Side-chain substitutions in a minibinder modelled against ribosome-binding factor A

A surface that mixes exposed aromatic and methionine side chains with hydroxyls and backbone polar groups poses a double problem: a binder must cover the nonpolar parts while compensating any polar group that it takes away from water. The site considered here, on ribosome-binding factor A from the Bacteroidota/Chlorobiota group, was such a surface, assembled from helices, strands and loops. All structures and binding outcomes described below were computed, and none was measured.

Target sequence: MNGCAVSLRSERVASVIKEEVGQLFQRRFSMEEFGFMTVTEVRMTPDLRQARIFVSVFGDDARKKKSLTLLEEQKQVVRSTIGRAVRLRFTPEIMFVLDDTMDRAMNLEAIFKKIHDEERSRSEDDDSTS

Starting binder sequence: SKEALKEMIREMIRTFEKYLEVAEEVPLRVFEISHEQVDWVKNRLMKMSGMEELVRQLIKLKERLERAIEKKENQ

In silico complex, binder last:
């Protein structure tokens, strides 16, 4: 009972935060400066005092680090938006977490490299000369 | 600049098209995140002038990603 009630409320709050932060990203943060950021998940602690906001960033590691750094500089804007959107006794503290699901789950670079190396073995894999 | 943004979007399109080329090796979750990201970029571009070609490309890419998601869910 208590676990179910807390879990449902946590999920509802997380859903509101995900929607509101997603809309904020669209309104406030230029794609040229911040890159292509998507809020993929929000996880709340059971006491609703902390929110982990998972963000997927398109690009290489350098792009991902830059985007996350810029987003961290905007943490208070994001927290203020959450505070206005949710009716909680305390606005949750927020933590941005890079969502690396695409990199971990697929290992896509290794798959593309394997395919590429097979094609290279039939021709020449040192095209870097040009 | 607007040209720089267009190039970033074209790079995203090319990358997700490569995922579709090897769809059997791509987990469902990757297509779900890609689809959400395409939708986000498309919606922002629809509010900008001069992006109509890219918006059209993103609409088609979104549809391809949706079909890939459906195919994975039926497996």
């Amino acid at each position: 009972m208590n676990g179910c009630a807390v879990s449902l409320r946590s999920e509802r709050v997380a859903s509101v935060i995900k929607e509101e932060v997603g809309q904020l990203f669209q309104r406030r943060f230029s794609m040229e400066e911040f890159g292509f950021m998507t809020v993929t998940e929000v996880r709340m602690t059971p006491d609703l005092r902390q929110a982990r906001i998972f963000v997927s960033v398109f690009g290489d590691d350098a792009r991902k680090k830059k985007s996350l750094t810029l987003l961290e500089e905007q943490k208070q804007v994001v927290r203020s938006t959450i505070g206005r959107a949710v009716r909680l006794r305390f606005t949750p503290e927020i933590m941005f977490v890079l969502d690396d699901t695409m990199d971990r789950a697929m290992n896509l670079e290794a798959i593309f490299k394997k395919i590429h190396d097979e094609e290279r073995s039939r021709s020449e894999d040192d095209d870097s000369t040009s | 600049s607007k040209e720089a943004l267009k190039e970033m979007i074209r790079e995203m399109i090319r990358t997700f098209e490569k995922y579709l080329e090897v769809a059997e090796e791509v987990p469902l979750r990757v297509f779900e995140i890609s689809h959400e990201q395409v939708d986000w970029v498309k919606n922002r571009l629809m509010k900008m002038s001069g992006m109509e070609e890219l918006v059209r490309q993103l609409i088609k890419l979104k549809e391809r990603l949706e079909r890939a998601i459906e195919k994975k869910e039926n497996q």

The 75-residue binder met the target with two helices and the loop between them. Helix 1 lay across target F36 and F58, the loop approached the target helix bearing A105 and M106, and helix 2 ran from target T101 past T40 and T38 to F25 and Q26. Each candidate carried one substitution and was compared with the incumbent, the best design up to that point.

M12Y, in binder helix 1, decreased predicted affinity. The methionine had rested against target F36 and F58, whereas the tyrosine candidate could not be placed on the target with confidence. A rigid, hydroxyl-bearing ring may have been too bulky for the space beside the phenylalanines, although no reliable structure was available to show this. The starting design remained the incumbent.

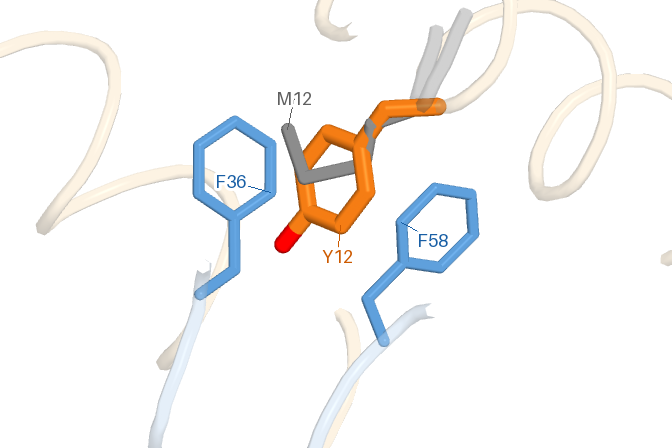
Binder substitution M12Y is shown with the old side chain in gray, the new one in orange, and target F36 and F58 in blue. Here and below, any dashes link polar atoms that lie close in one sampled model; only those that persist from model to model count as bonds in the text.

With Q37H, in helix 2, computed binding went up sharply. The glutamine had touched target F36 and formed hydrogen bonds to its backbone and to target T38. The histidine kept contact with F36, packed against target strand residues M37, S56 and V57, and hydrogen-bonded to S56. Its flat imidazole ring probably suited this spot by offering a packing face and polar nitrogens in one side chain. Q37H was carried forward.

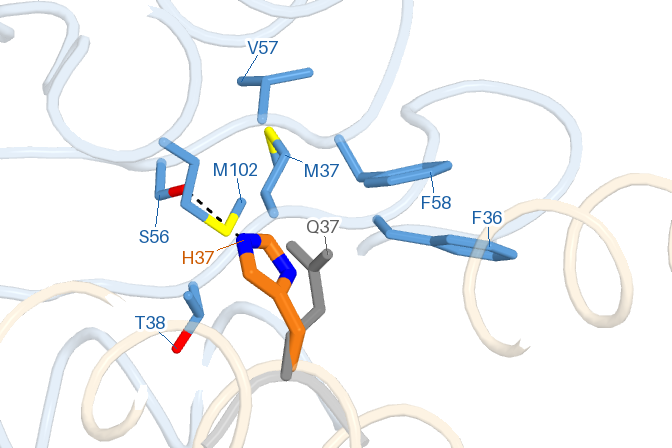
Q37H is shown among target F36, M37, T38, S56, V57, F58 and M102.

The loop substitution E25V left predicted affinity essentially unchanged and was not kept. The glutamate had only grazed target L108, and the valine found no consistent partner, as might be expected for a position at the margin of the interface.

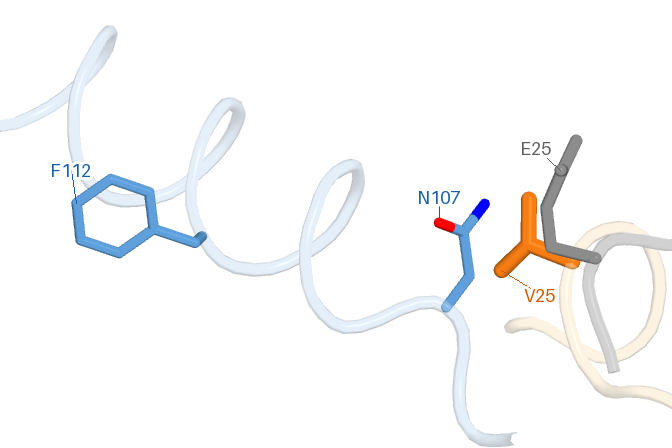
E25V is shown with target N107 and F112.

E11A, in helix 1, was strongly disfavored by the calculation. The glutamate had lain against target F58, which the alanine scarcely reached, and binder H37 also lost its contact with target M37. Although charged at its tip, glutamate has methylene groups that can cover part of an aromatic ring, and the loss of that cover plausibly contributed to the penalty.

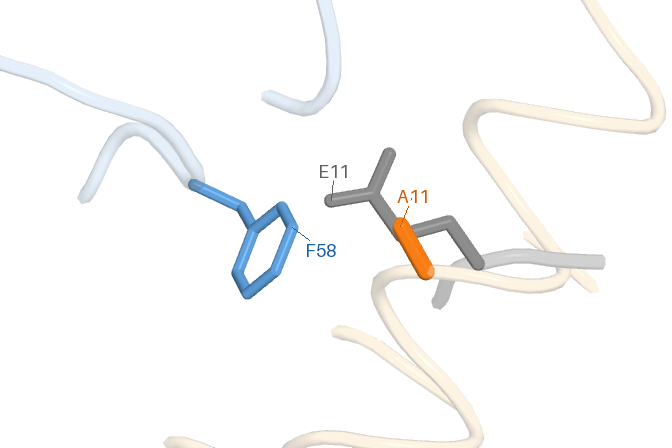
E11A is shown beside target F58.

Computed binding with H37L went down. The leucine packed against target F36, M37, T38 and M102, but it gave up the histidine's contacts with target S56 and V57, including the hydrogen bond to S56. Nonpolar packing alone thus appeared insufficient. Since the polar glutamine had also fared worse than histidine, the advantage seemed to lie in a ring able to engage the S56 strand.

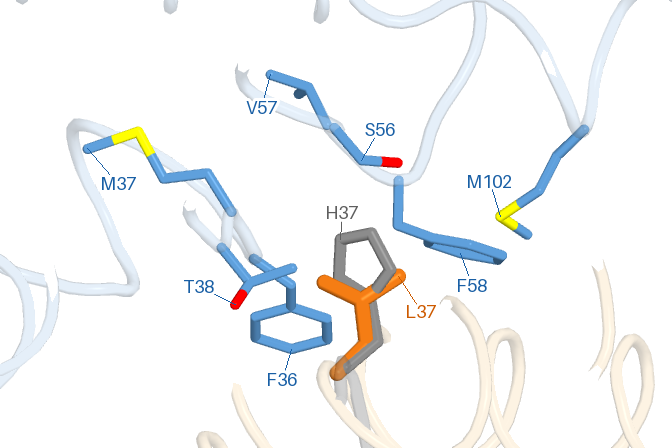
H37L is shown among target F36, M37, T38, S56, V57, F58 and M102.

L5F, near the start of helix 1, was predicted to be harmless but brought no gain and was set aside. The leucine had contacted target M31, E32 and F36, and the phenylalanine retained M31 and E32. The contact between binder H37 and target M37 disappeared here too, without cost, suggesting that its loss had not been the main problem with E11A.

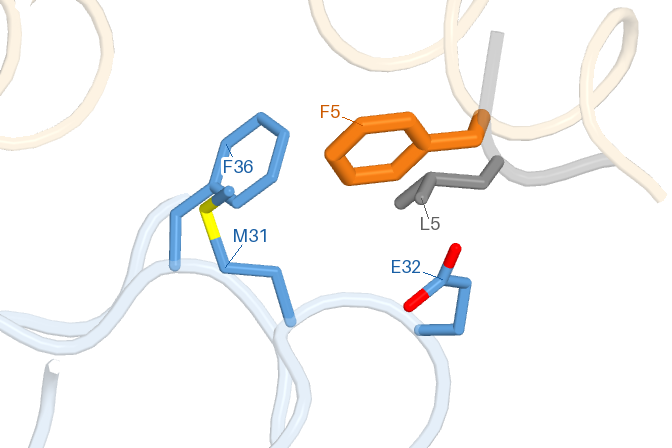
L5F is shown with target M31, E32 and F36.

E36M, in helix 2, increased predicted affinity. The glutamate had formed a salt bridge with target K18 in the starting design, but in the incumbent it merely rested against target T38. The methionine spanned both T38 and T40 on that strand, and a flexible, uncharged side chain probably matched the threonine methyl groups better than a carboxylate did. Elsewhere, binder K18 gained contact with target F112 and binder Y19 with target L108 and F112, while binder H37 lost target M37, so the benefit may not have been wholly local. E36M joined Q37H in the incumbent.

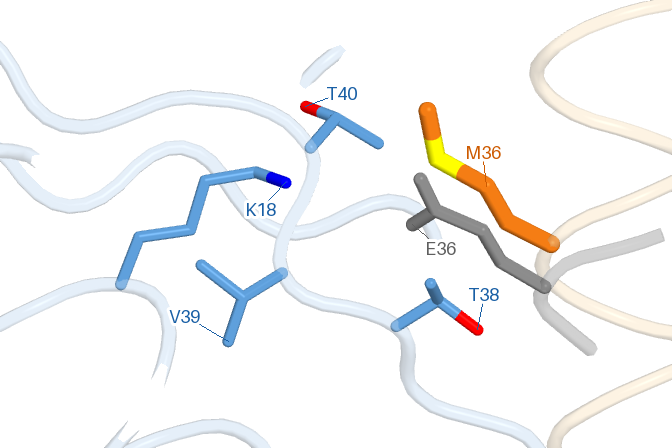
E36M is shown with target K18, T38, V39 and T40.

I9T made no appreciable difference to computed binding and was not adopted. The isoleucine in helix 1 had packed against target F36, while the smaller threonine only brushed it, and binder Y19 lost contact with target F112. Other helix 1 side chains also bordered F36, which may explain why looser packing at this position was tolerated.

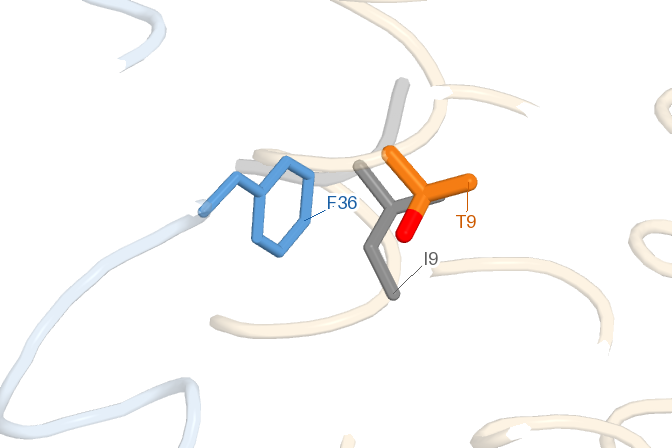
I9T is shown beside target F36.

M12L was neither favored nor disfavored by the calculation, and the methionine stayed. Leucine contacted target F36 and F58 just as methionine had. Set against the tyrosine result, this suggested that position 12 needed an aliphatic group of modest size and had no particular need for sulfur.

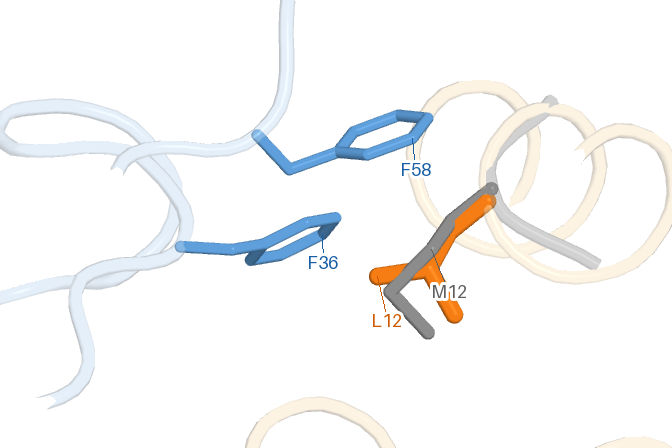
M12L is shown with target F36 and F58.

V30E, early in helix 2, was predicted to be harmful. Both valine and glutamate touched target M102, so the local contact survived, but it now brought a charge next to a nonpolar side chain. The cost of partly desolvating that carboxylate was one likely explanation. Binder E11 also lost its contact with target F58, which may have added to the penalty.

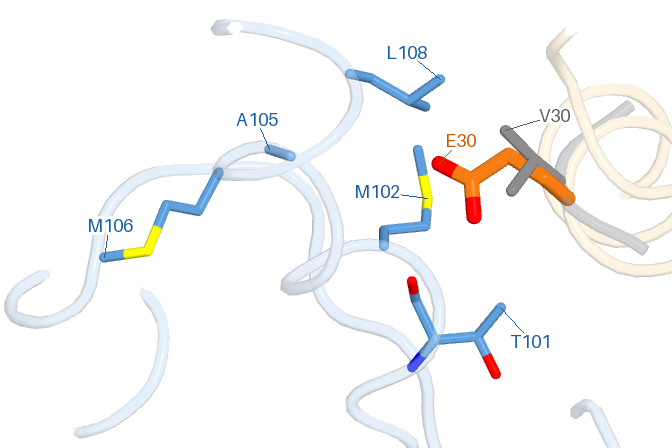
V30E is shown with target T101, M102, A105, M106 and L108.

When P27L was introduced into the loop, predicted affinity decreased steeply. The proline had made only glancing contact with target A105, and the leucine candidate yielded no trustworthy binding arrangement. So slight a contact did not explain the result. Proline restricts the backbone, and it may have held the loop in a shape that presented both helices to the target.

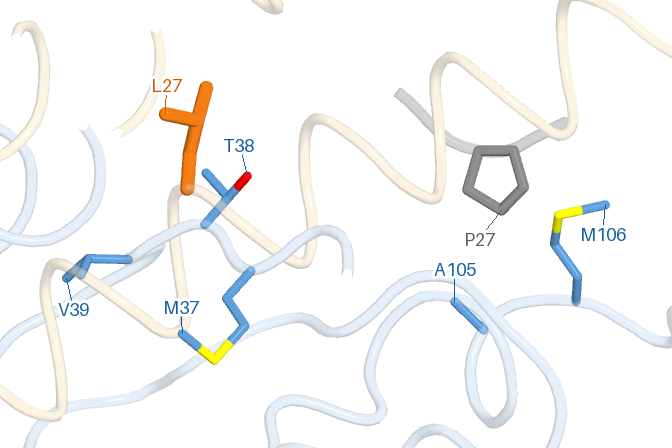
The P27L candidate is laid onto the earlier design's pose, with target M37, T38, V39, A105 and M106.

W40N, in helix 2, was favored by the calculation. The tryptophan had spread over target F25, Q26, M31 and F36, with a backbone hydrogen bond to Q26. The asparagine kept that bond and the packing against Q26, relinquished the other contacts, and added a hydrogen bond to target T38. Contacts of binder E25 with target I111 and of binder H37 with target F58 were also lost. A small amide paired with the threonine hydroxyl apparently served better here than broad aromatic coverage. W40N was carried forward with Q37H and E36M.

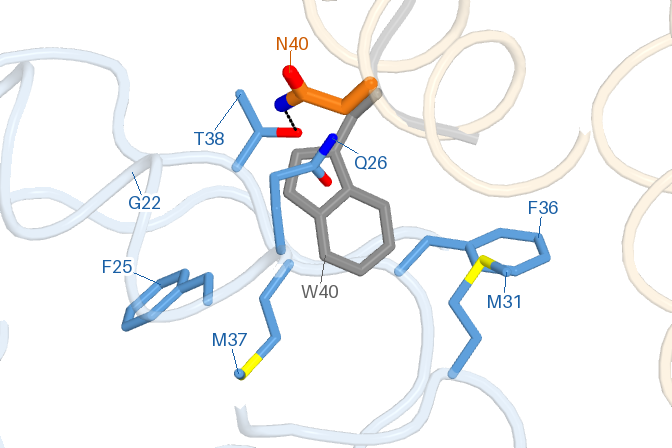
W40N is shown among target G22, F25, Q26, M31, F36, M37 and T38.

After L5I, computed binding stayed about level, and the leucine was retained. Like phenylalanine before it, isoleucine touched target M31 and E32 but not F36. Binder R44 also lost its hydrogen bond to the backbone of target Q26. Position 5 seemed to accept nonpolar side chains of quite different shapes.

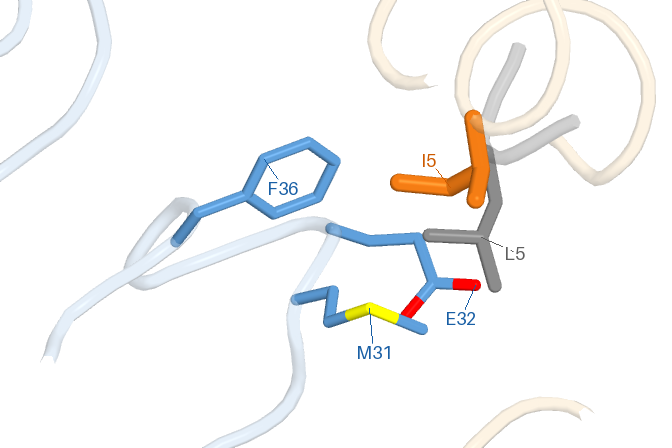
L5I is shown with target M31, E32 and F36.

R44Q, farther along helix 2, was predicted to be harmless, though it did not displace the incumbent. The arginine had hydrogen-bonded to the backbone of target F25, Q26 and F29 and packed against Q26 and M31, and the glutamine kept only the packing. Meanwhile, binder N40 exchanged its backbone hydrogen bond with target Q26 for another hydrogen bond to the same residue. The arginine's bonds may have contributed little overall, as is common where water competes for the same partners.

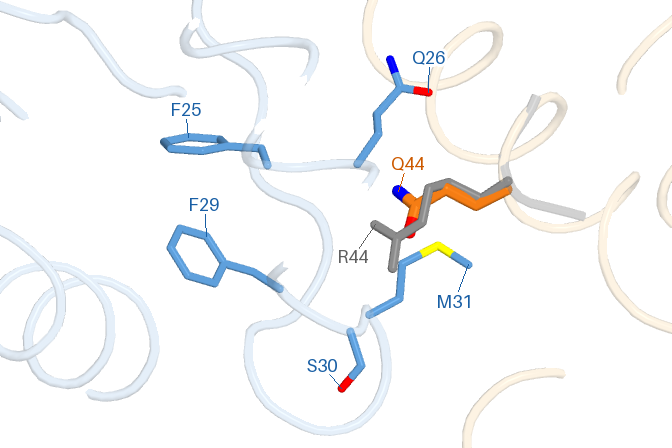
R44Q is shown with target F25, Q26, F29, S30 and M31.

N40D sent computed binding down sharply. The asparagine had hydrogen-bonded to target Q26 and T38, but the position of the aspartate candidate on the target was too uncertain to assign contacts. Aspartate is almost the same size as asparagine, yet it carries a negative charge and its side chain cannot donate a hydrogen bond. Tryptophan and asparagine are both neutral and both have a side-chain NH, so the charge, the missing donor or both were probably responsible.

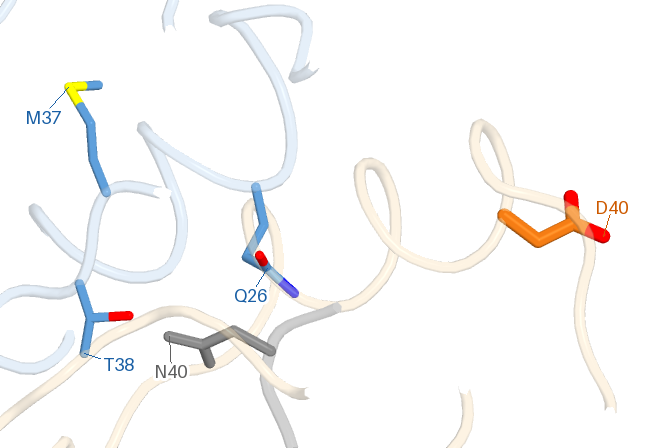
The N40D candidate is laid onto the earlier design's pose, with target Q26, M37 and T38.

With M12V, predicted affinity held roughly steady and the incumbent stood. The shorter valine still reached target F36 and F58, although binder Y19 lost contact with target M102 and binder V41 with target M31. Methionine, leucine and valine had therefore performed alike, supporting the inference that tyrosine was too large or too polar here.

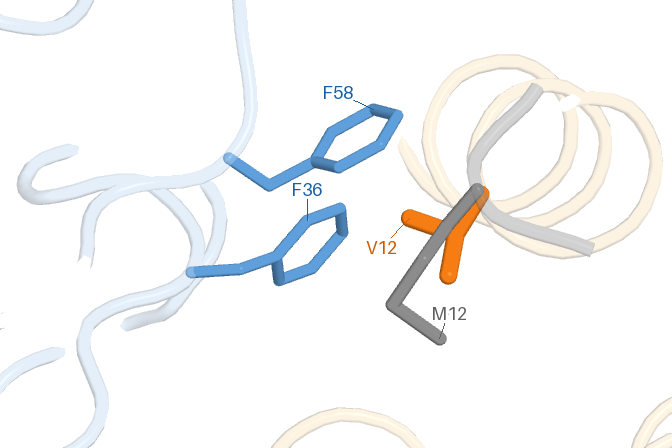
M12V is shown with target F36 and F58.

I9F was disfavored by the calculation and was not kept. The phenylalanine preserved the isoleucine's contact with target F36 and added target M31. New contacts also appeared between binder Y19 and target A105 and between binder V22 and target F112, along with a hydrogen bond from binder N40 to target Q26. These gains did not account for the decline. Because the smaller threonine had been tolerated, crowding by the ring was a possible cause.

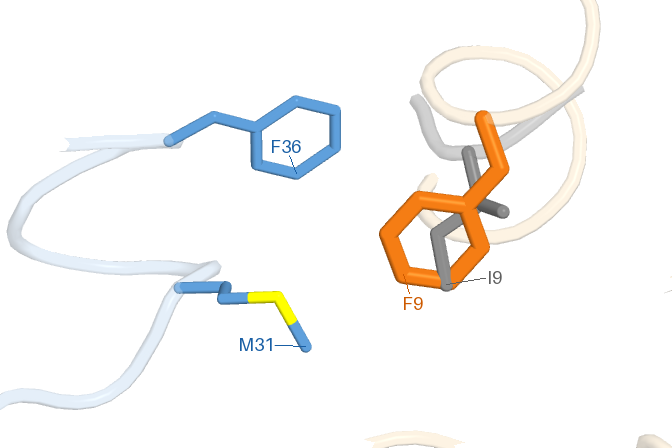
I9F is shown with target M31 and F36.

The best design overall was Q37H/E36M/W40N. Its predicted affinity was far higher than that of the starting design, and its interface was modelled with confidence.

Final binder sequence: SKEALKEMIREMIRTFEKYLEVAEEVPLRVFEISHMHVDNVKNRLMKMSGMEELVRQLIKLKERLERAIEKKENQ

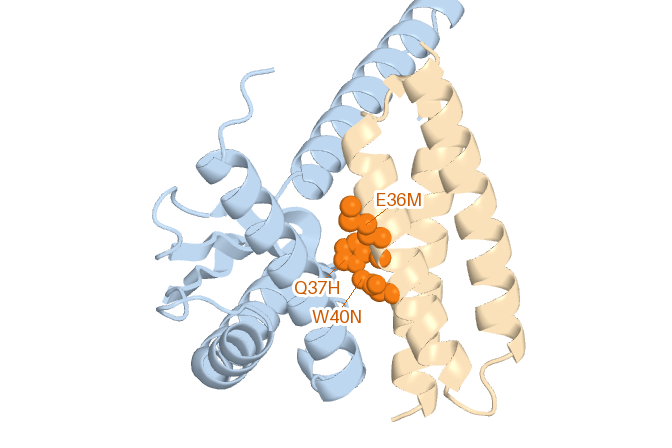
The whole final complex is shown with the target in pale blue, the binder in pale orange, and the side chains that differ from the start as orange spheres.

Taken together, the predictions favored uncharged side chains where helix 2 crossed the target's strands. Histidine was preferred at binder position 37, where in the final model it hydrogen-bonded to target T38 and S56 and packed against V57. Methionine at position 36 covered target T38 and T40, and asparagine at position 40 linked target Q26 and T38. Along helix 1, the calculation favored keeping target F36 and F58 covered, with methionine, leucine or valine at binder position 12 and the reach of glutamate at position 11. Proline at position 27 and valine at position 30 were each preferred to the one alternative tried, whereas positions 5, 25 and 44 tolerated their substitutions.

The binder features that the predictions argued against were aromatic rings at positions 9 and 12, truncation to alanine at position 11, leucine in place of the loop proline or of H37, and carboxylates at positions 30 and 40. On this surface, computed binding appeared to depend more on matching the size, charge and hydrogen bonding of each side chain to its neighbors than on accumulating contacts.